Editing a nanobody against the TFIIH subunit TFB5

The starting design was a nanobody set against TFB5, a subunit of the general transcription and DNA repair factor IIH, from Sordariomycetes.

Target sequence: MPRAIRGVLIECDPSIKSIIVNIDSKNHDYIIEDLDEERVVVKENMVALLKQKLEDRLKENLPPAQNQAPSEDEKDKNPTASQTQASPSPSP

Starting nanobody: QVQLVESGGGLVRTGGSLRLSCAASGSISGPNVIKWYRQAPGLQREWIATIFRAGEIDYASSVEGRFTGSRENEETVYLYLNNLEPEDTAVYYCEVLSFNTFRTYWGQGTQVTVSS

Folding the sequences together gives this model.
């Protein structure tokens, strides 16, 4: 008889979601159901390890967007709240 | 409602010090990772430091040795800014990744201005 594996809904920013999906991609040990860009259901008994893996990724200082091929509408996180002149190279 | 508040900014002279705080309340006050960023006008946001759940801290090389982080508890972390220089002038933000919700939250920012 399988043990009941409870799901825990995680609602997160797309960048955190991407990291979680990347962590899961190797062996698919964590995710029960991928709902959308901001929501995922993970195995309750794997949540503690997922937190540790996520924290390990933060120690490696990885950018949040590196885990999949971007679509054509990928947005930079910096421009939403700030003045935007600095990012593109203002070369002569 | 989720509330994340930075405070402690202000105007200081070169060589001065400030203590910034990042305080989480409501559903995000459990275990978390807090990152400090800063953004000067017209520049890209710069990562400064990450304070992990158990209090371990990574620093950007640009501030290592001058800035010191600490975790008081699951709700509050501090960033001590020492030996401030005019180049440290920026709005300082904290981003919290809550491990109760696995969501990230941003504060409104606190202004730090360093005068010569």
């Amino acid at each position: 008889m399988p043990r009941a594996i409870r799901g825990v809904l995680i609602e997160c920013d797309p960048s955190i979601k991407s990291i979680i999906v990347n962590i899961d991609s190797k062996n698919h040990d964590y995710i029960i159901e991928d709902l959308d860009e901001e929501r995922v259901v993970v195995k309750e008994n794997m949540v503690a390890l997922l937190k540790q893996k996520l924290e390990d990724r933060l120690k490696e200082n990885l950018p949040p967007a590196q885990n999949q091929a971007p679509s054509e509408d990928e947005k930079d996180k910096n421009p939403t709240a700030s003045q935007t002149q600095a990012s593109p190279s203002p070369s002569p | 409602q989720v509330q994340l508040v930075e405070s402690g900014g202000g105007l200081v002279r070169t060589g001065g010090s400030l203590r910034l705080s990042c305080a989480a309340s409501g559903s995000i006050s459990g275990p978390n990772v807090i990152k400090w960023y800063r953004q000067a006008p017209g520049l890209q946001r710069e990562w400064i430091a990450t304070i992990f759940r158990a209090g371990e801290i990574d620093y950007a090389s640009s501030v290592e040795g001058r800035f010191t982080g600490s975790r008081e508890n699951e709700e509050t972390v501090y960033l001590y800014l020492n030996n401030l220089e005019p180049e440290d002038t920026a709005v300082y933000y904290c981003e919290v990744l809550s491990f109760n919700t696995f969501r990230t939250y941003w504060g409104q920012g606190t202004q730090v201005t360093v005068s010569s």

Residues are numbered sequentially along each chain, not by an antibody scheme. The binder's CDR2, with Val33 from CDR1, lay along a target helix carrying Lys51, Leu54, Glu55, Leu58 and Lys59. CDR3 touched the same helix and reached across to the target's Ile10, Cys12, Asp13 and Ile16.

All structures and binding outcomes here were estimated by computation, and none was measured. Each step edited the reference, meaning the best design so far, and was compared with it.

The first step changed Phe102 to Leu in CDR3, where the ring had packed against the target's Ile10, Lys51 and Leu54. Computed binding stayed about the same, and the reference stood. In a shifted pose, leucine touched target Ile10 and Cys12 and made a backbone-to-backbone hydrogen bond with Asp13, perhaps offsetting the lost helix contacts.

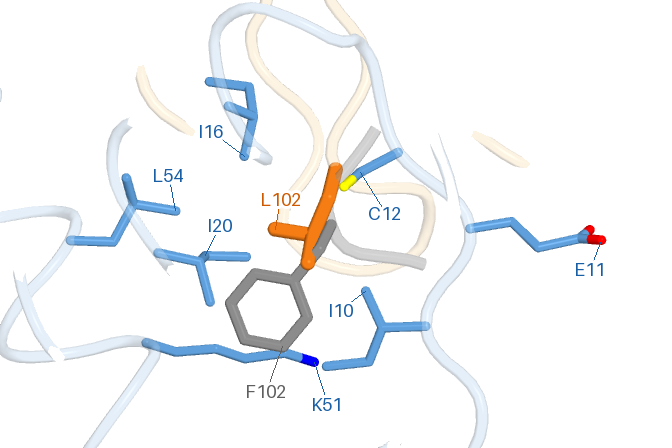
Phe102 to Leu near Ile10, Cys12, Lys51 and Leu54, with the old side chain gray, the new one orange and target residues blue. In every panel, a dashed line is a polar contact in that particular model; only those that persist from model to model count as bonds in the text.

Step two took Phe52 to Ser in CDR2, removing a ring that lay on the target's Glu55, Leu58 and Lys59. Predicted binding hardly moved, and the edit was not kept. Serine touched only Glu55, but the pose adjusted and the binder's Thr50 picked up Lys59, which may have compensated.

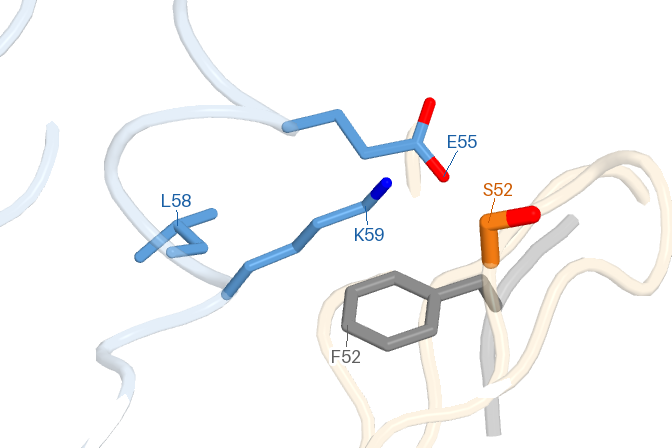
Phe52 to Ser beside target Glu55, Leu58 and Lys59.

Next came Arg103 to Gly, at a CDR3 position that packed on the target's Cys12. Computed binding went down. The pose moved and glycine held no steady contact; losing the side chain probably cost packing and loosened the loop.

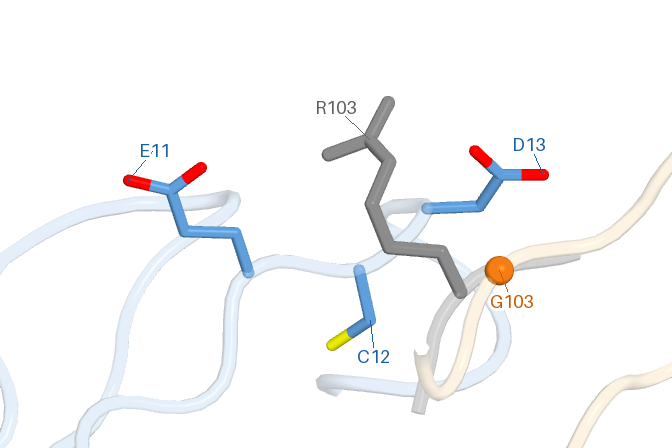
Arg103 to Gly beside target Glu11, Cys12 and Asp13.

Step four changed Ser29 to Val in CDR1, where serine had no steady contact with the target. The prediction was essentially unchanged, so serine stayed. Despite a shift in pose, valine found no partner either.

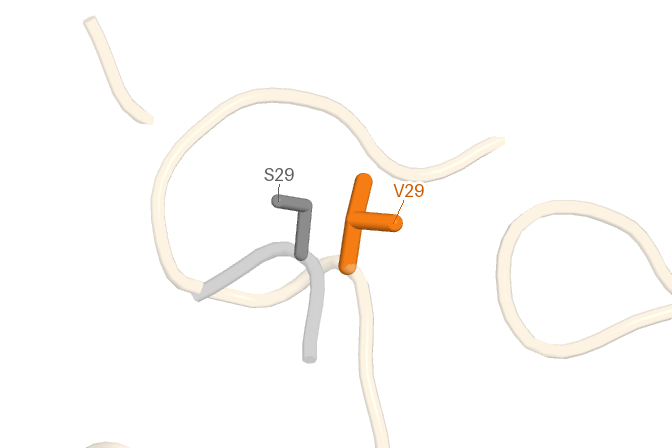
Ser29 to Val, with no target residue close enough to draw.

Step five paired Val33 to Asn with Glu56 to Ser. The valine had packed on target Glu55 and Leu58, and the CDR2 glutamate had formed a salt bridge with Lys59. Together the edits were predicted to impair binding severely. No reliable pose emerged, and the loss cannot be divided between the nonpolar contact and the charge pair.

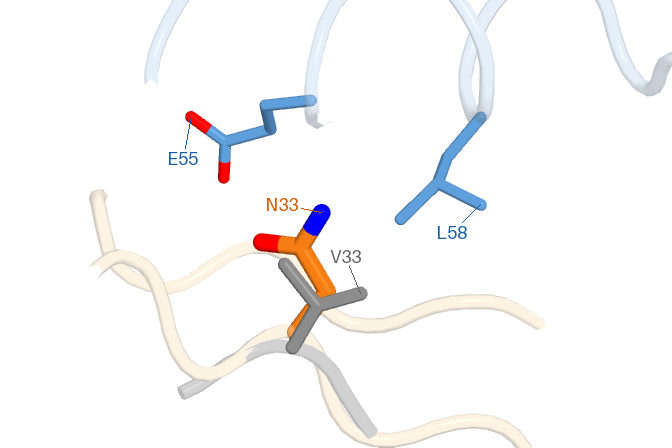
Val33 to Asn, laid onto the earlier pose beside target Glu55 and Leu58.

Step six combined Phe99 to Met and Arg103 to Leu in CDR3. Phe99 had packed on the target's Lys51, Leu54 and Glu55, with a backbone hydrogen bond to Lys51, while Arg103 lay on Cys12. Computed binding fell sharply. The complex could not be placed with confidence, and either edit, or both, might have been responsible.

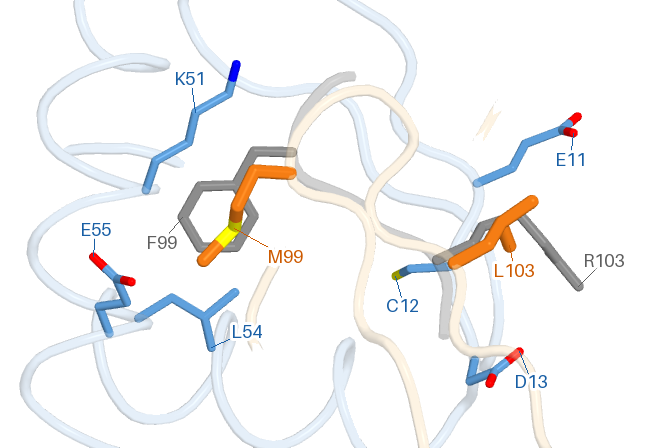
Phe99 to Met and Arg103 to Leu, with target Cys12, Asp13, Lys51, Leu54 and Glu55.

In step seven the edit was Arg53 to Glu. This CDR2 arginine hydrogen-bonded to target Gln52 and engaged Glu55 through packing, a backbone hydrogen bond and a salt bridge. The change was predicted to impair binding greatly. There was no trustworthy pose to inspect, but replacing an attractive charge with a repulsive one beside Glu55 is a likely explanation.

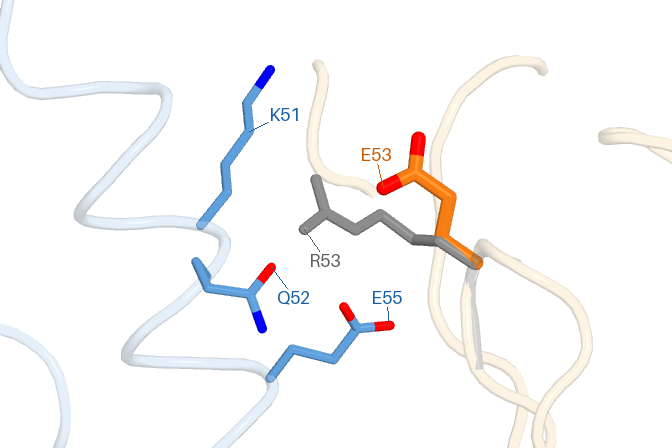
Arg53 to Glu, laid onto the earlier pose beside target Lys51, Gln52 and Glu55.

Step eight tried Phe52 to Glu, again replacing the ring on target Glu55, Leu58 and Lys59. Computed binding dropped. In the shifted pose the glutamate formed a salt bridge with Lys59 but sat close to the like-charged Glu55, with which the binder's Phe99 lost contact. Since neutral serine had been tolerated, repulsion probably outweighed the new ion pair.

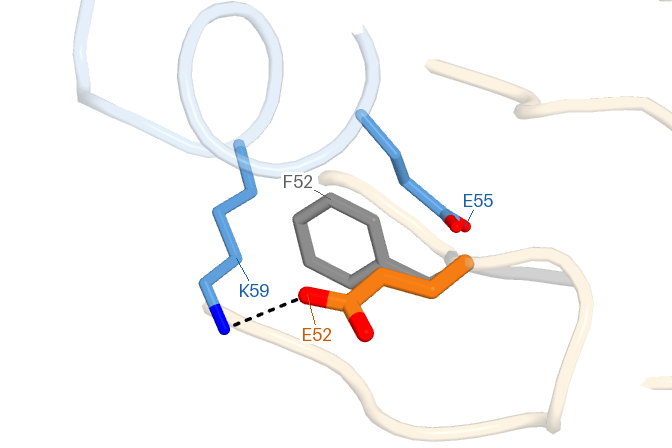
Phe52 to Glu near target Glu55 and Lys59, with the old binder laid onto the new pose.

Step nine changed Phe99 to Asp, at the position resting on target Lys51, Leu54 and Glu55. Computed binding went down steeply. No pose was well defined. Although aspartate might have paired with Lys51, a short acid would plausibly suit neither the nonpolar Leu54 nor the acidic Glu55.

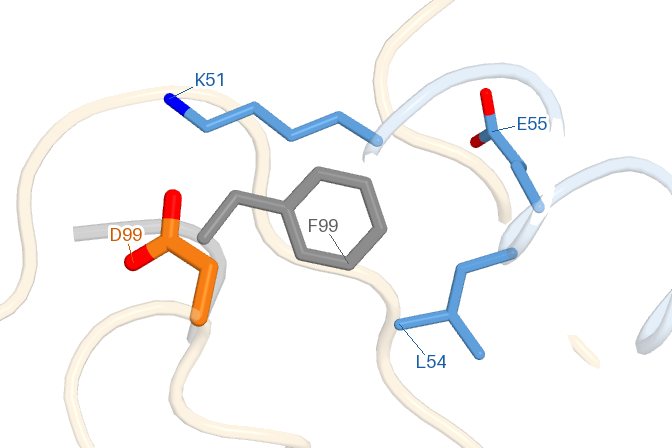
Phe99 to Asp, laid onto the earlier pose beside target Lys51, Leu54 and Glu55.

Step ten took Phe102 to Trp, changing the ring that met target Ile10, Lys51 and Leu54. This was predicted to improve binding, and the variant became the reference. Tryptophan kept those partners, added Cys12, Ile20 and Leu50, and made the backbone hydrogen bond with Asp13. The pose shifted, costing the binder's Phe52 its contact with Leu58 and Phe99 its hydrogen bond to Lys51. Leucine had traded one side of this largely hydrophobic pocket for the other, whereas the indole seemed large enough to span both.

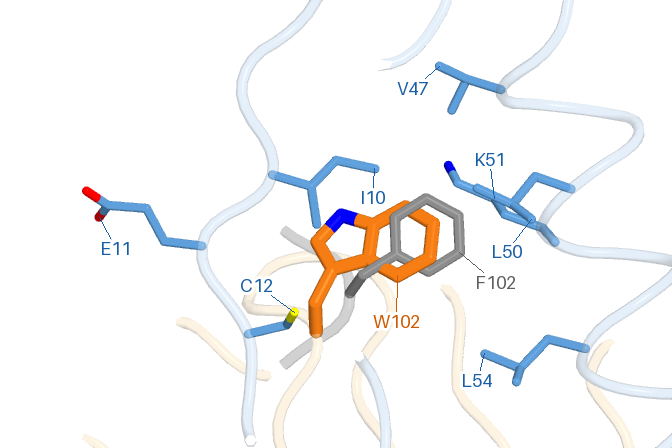
Phe102 to Trp among target Ile10, Cys12, Val47, Leu50, Lys51 and Leu54.

Step eleven made two edits, Asp58 to Asn and Arg103 to Asn. The binder's Asp58, in CDR2, only grazed target Lys59 and Leu62, while Arg103 now packed on Cys12 and Asp13 and formed a salt bridge with the latter. Computed binding fell a long way. Asn58 had no steady contact, and Asn103 kept the packing but exchanged the salt bridge for a hydrogen bond to the Asp13 backbone. As the pose moved, the binder's Phe52 regained target Leu58 and framework Trp47 lost Leu62. The missing salt bridge is a suspect, though neither edit was isolated.

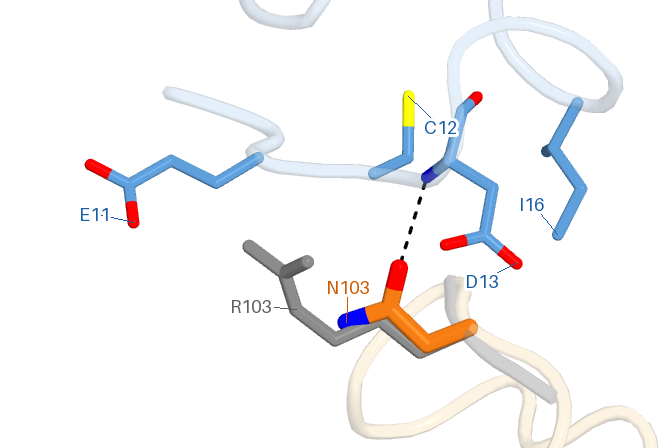
Arg103 to Asn near target Cys12, Asp13 and Ile16, with the old binder laid onto the new pose.

Step twelve changed Arg53 to Phe. In this reference the arginine packed on target Lys51 and Glu55, holding Glu55 by a salt bridge and a backbone hydrogen bond. A large impairment of binding was predicted. Only the backbone bond survived, and extra packing by the binder's Phe52 and Glu56 in the altered pose did not make up the loss. Together with the glutamate result, this suggested a need for positive charge here.

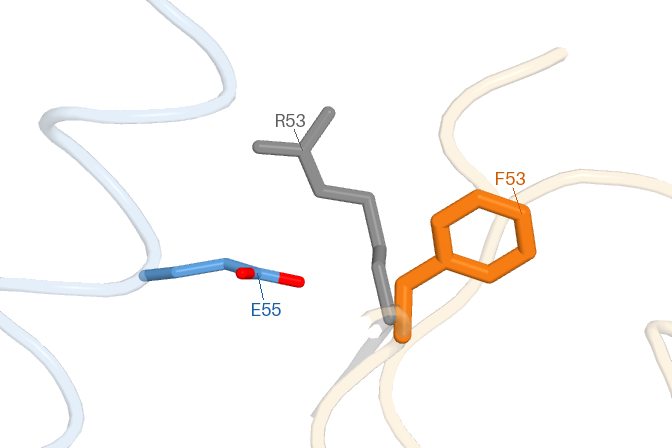
Arg53 to Phe near target Glu55, with the old binder laid onto the new pose.

Thr50 to Ser followed, at a CDR2 position that just brushed target Leu62. Computed binding held roughly level, and threonine was retained. The pose shifted and serine made no steady contact, but there had apparently been little to lose.

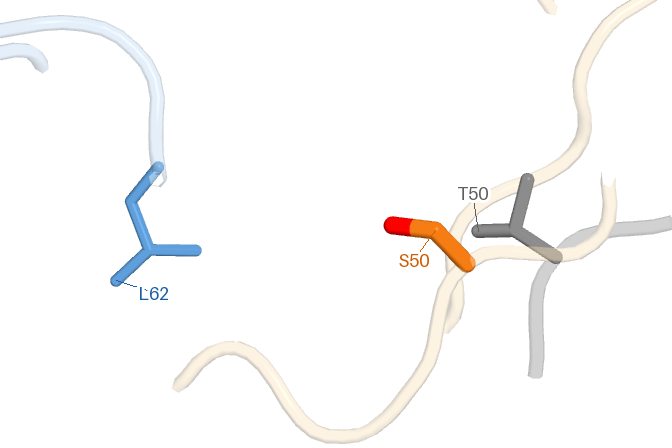
Thr50 to Ser beside target Leu62.

Step fourteen changed the binder's Asp58 to Arg, where the aspartate had scarcely reached target Lys59 and Leu62. Computed binding went up, and this became the reference, carrying Trp102 and Arg58. Arginine packed on Leu62; with the shift in pose, the binder's Phe52 also reached Leu62 and Phe99 recovered its hydrogen bond to Lys51. The longer side chain probably helped by reaching the loop beyond the helix, as no new salt bridge appeared.

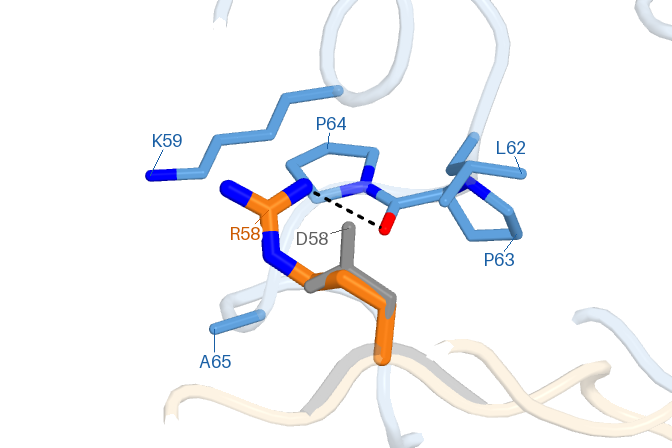
Asp58 to Arg near target Lys59, Leu62, Pro63, Pro64 and Ala65, with the old binder laid onto the new pose.

Step fifteen joined Phe99 to Leu with Thr104 to Tyr in CDR3. Phe99 lay on target Lys51, Leu54 and Glu55, and Thr104 hydrogen-bonded to Asp13 through both backbone and side chain. The pair was predicted to improve binding, and both edits entered the reference. Leu99 touched only Lys51, retaining the backbone bond to it, while Tyr104 kept the backbone bond to Asp13 and packed on Ile16. The binder's Trp102 also gained Ile16, and Val33 lost target Leu58. Better burial of Ile16 could explain the gain, but neither edit can be credited alone.

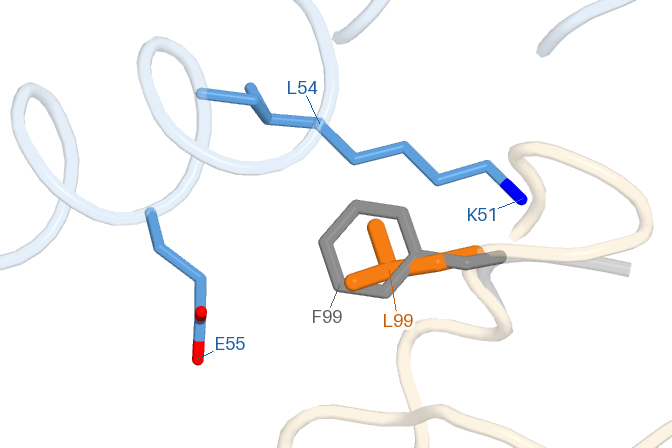
Phe99 to Leu beside target Lys51, Leu54 and Glu55.

Step sixteen changed Lys35 to Phe, at a CDR1 position with no steady target contact. Predicted binding was much as before, and lysine stayed. The ring only skimmed target Leu58, presumably too lightly to matter.

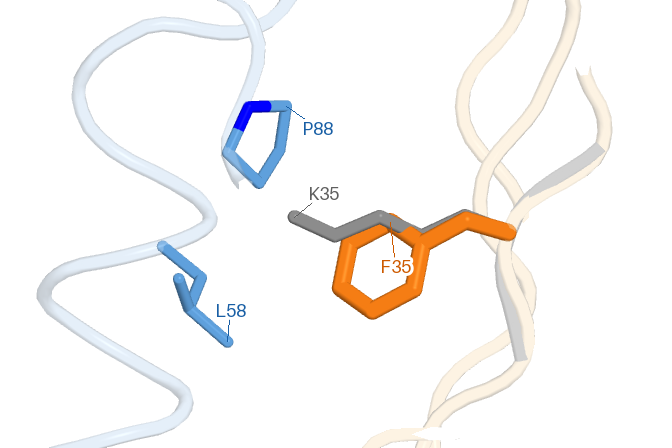
Lys35 to Phe near target Leu58 and Pro88, with the old binder laid onto the new pose.

Then came Val33 to Arg, replacing a valine that now packed only on target Glu55. Computed binding dropped markedly. Arginine lay on target Leu58 instead of pairing with Glu55, and the pose moved. Although the binder's Tyr104 gained packing on Asp13, Arg53 lost its Gln52 hydrogen bond and Glu55 packing, and Arg58 lost Lys59. The long, charged side chain seems to have unsettled CDR2.

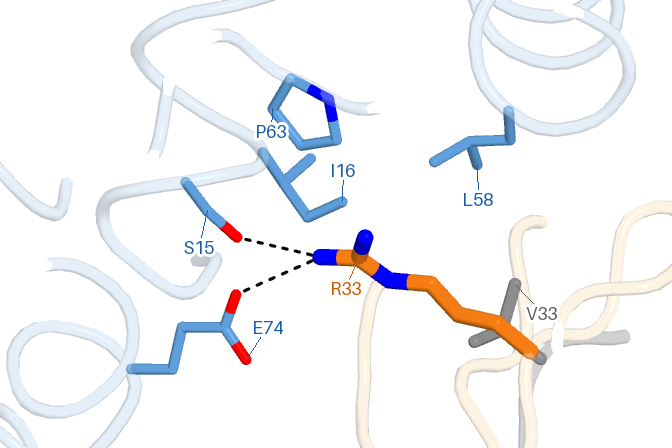
Val33 to Arg near target Ile16, Leu58 and Pro63, with the old binder laid onto the new pose.

Step eighteen took Thr50 to Val, with the threonine by now packed on target Leu62. The edit was predicted to impair binding. Valine still packed on Leu62 in a shifted pose, so the contacts do not explain the result. The hydroxyl, which serine had preserved, may matter.

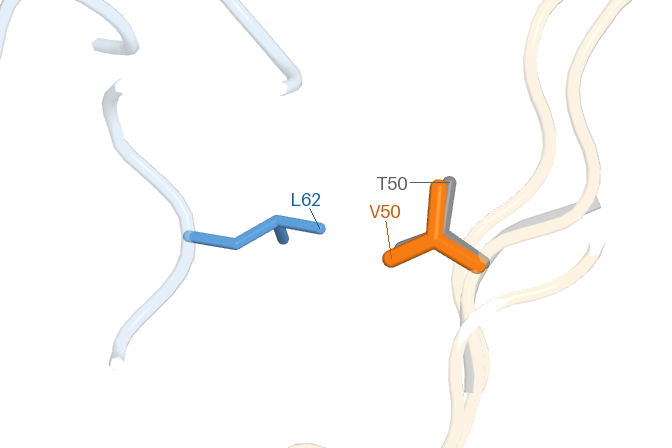
Thr50 to Val near target Leu62, with the old binder laid onto the new pose.

Step nineteen changed Phe52 to Asn, where the ring now covered target Glu55, Leu58, Lys59 and Leu62. Computed binding went down heavily. Asparagine made only glancing contact with Glu55 and Lys59, though the binder's Trp102 gained Val47 as the pose moved. Serine had been tolerated in the starting design, so the ring may have grown more important once it also reached Leu62.

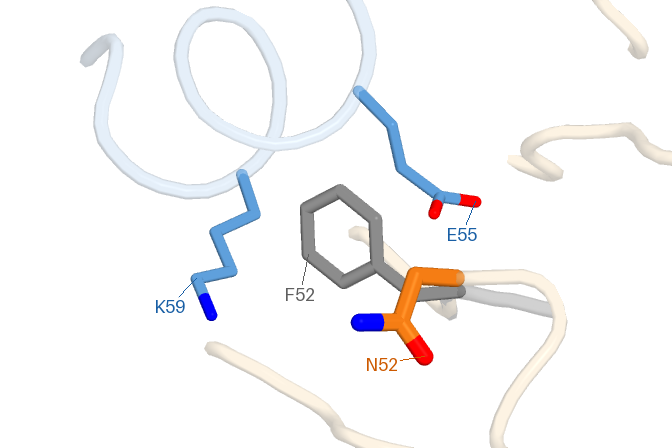
Phe52 to Asn near target Glu55 and Lys59, with the old binder laid onto the new pose.

The best design overall came from step fifteen and carried Asp58 to Arg, Phe99 to Leu, Phe102 to Trp and Thr104 to Tyr. Its interface was confidently modelled, and its predicted binding was far better than that of the start.

Final nanobody: QVQLVESGGGLVRTGGSLRLSCAASGSISGPNVIKWYRQAPGLQREWIATIFRAGEIRYASSVEGRFTGSRENEETVYLYLNNLEPEDTAVYYCEVLSLNTWRYYWGQGTQVTVSS

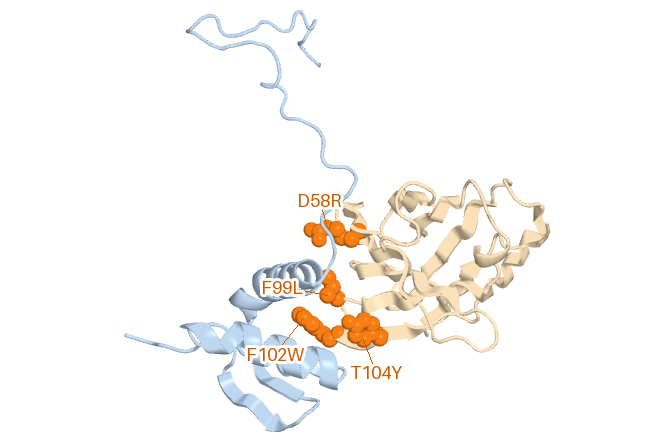
The final complex, with the target pale blue, the binder pale orange and side chains that differ from the start as orange spheres.

Against this target, the predictions favored a large aromatic at binder position 102, with tryptophan filling the pocket lined by target Ile10, Cys12, Ile16, Ile20, Leu50, Lys51 and Leu54. Beside it they favored Arg103, paired with target Asp13, and the combination of Leu99 on Lys51 with Tyr104 on Ile16. Backbone hydrogen bonds from binder positions 102 and 104 tied CDR3 to Asp13.

Along the helix, they favored Arg53 facing target Glu55, a compact nonpolar Val33, and the Phe52 ring across target Leu58, Lys59 and Leu62. The binder's Glu56 paired with Lys59, though it was never tested alone. Beyond the helix, the long Arg58 packed on target Lys59, Leu62 and Ala65 and hydrogen-bonded to the Pro63 backbone, while binder Thr50 and Trp47 also rested on Leu62.

The predictions argued against acids at binder positions 52, 53 and 99, all near target Glu55, and against giving up Arg53 or Arg103. Arginine at 33, valine at 50 and asparagine at 52 were also disfavored, and the hydrophobic side chains tried at 29 and 35, which scarcely reached the target if at all, brought no predicted benefit.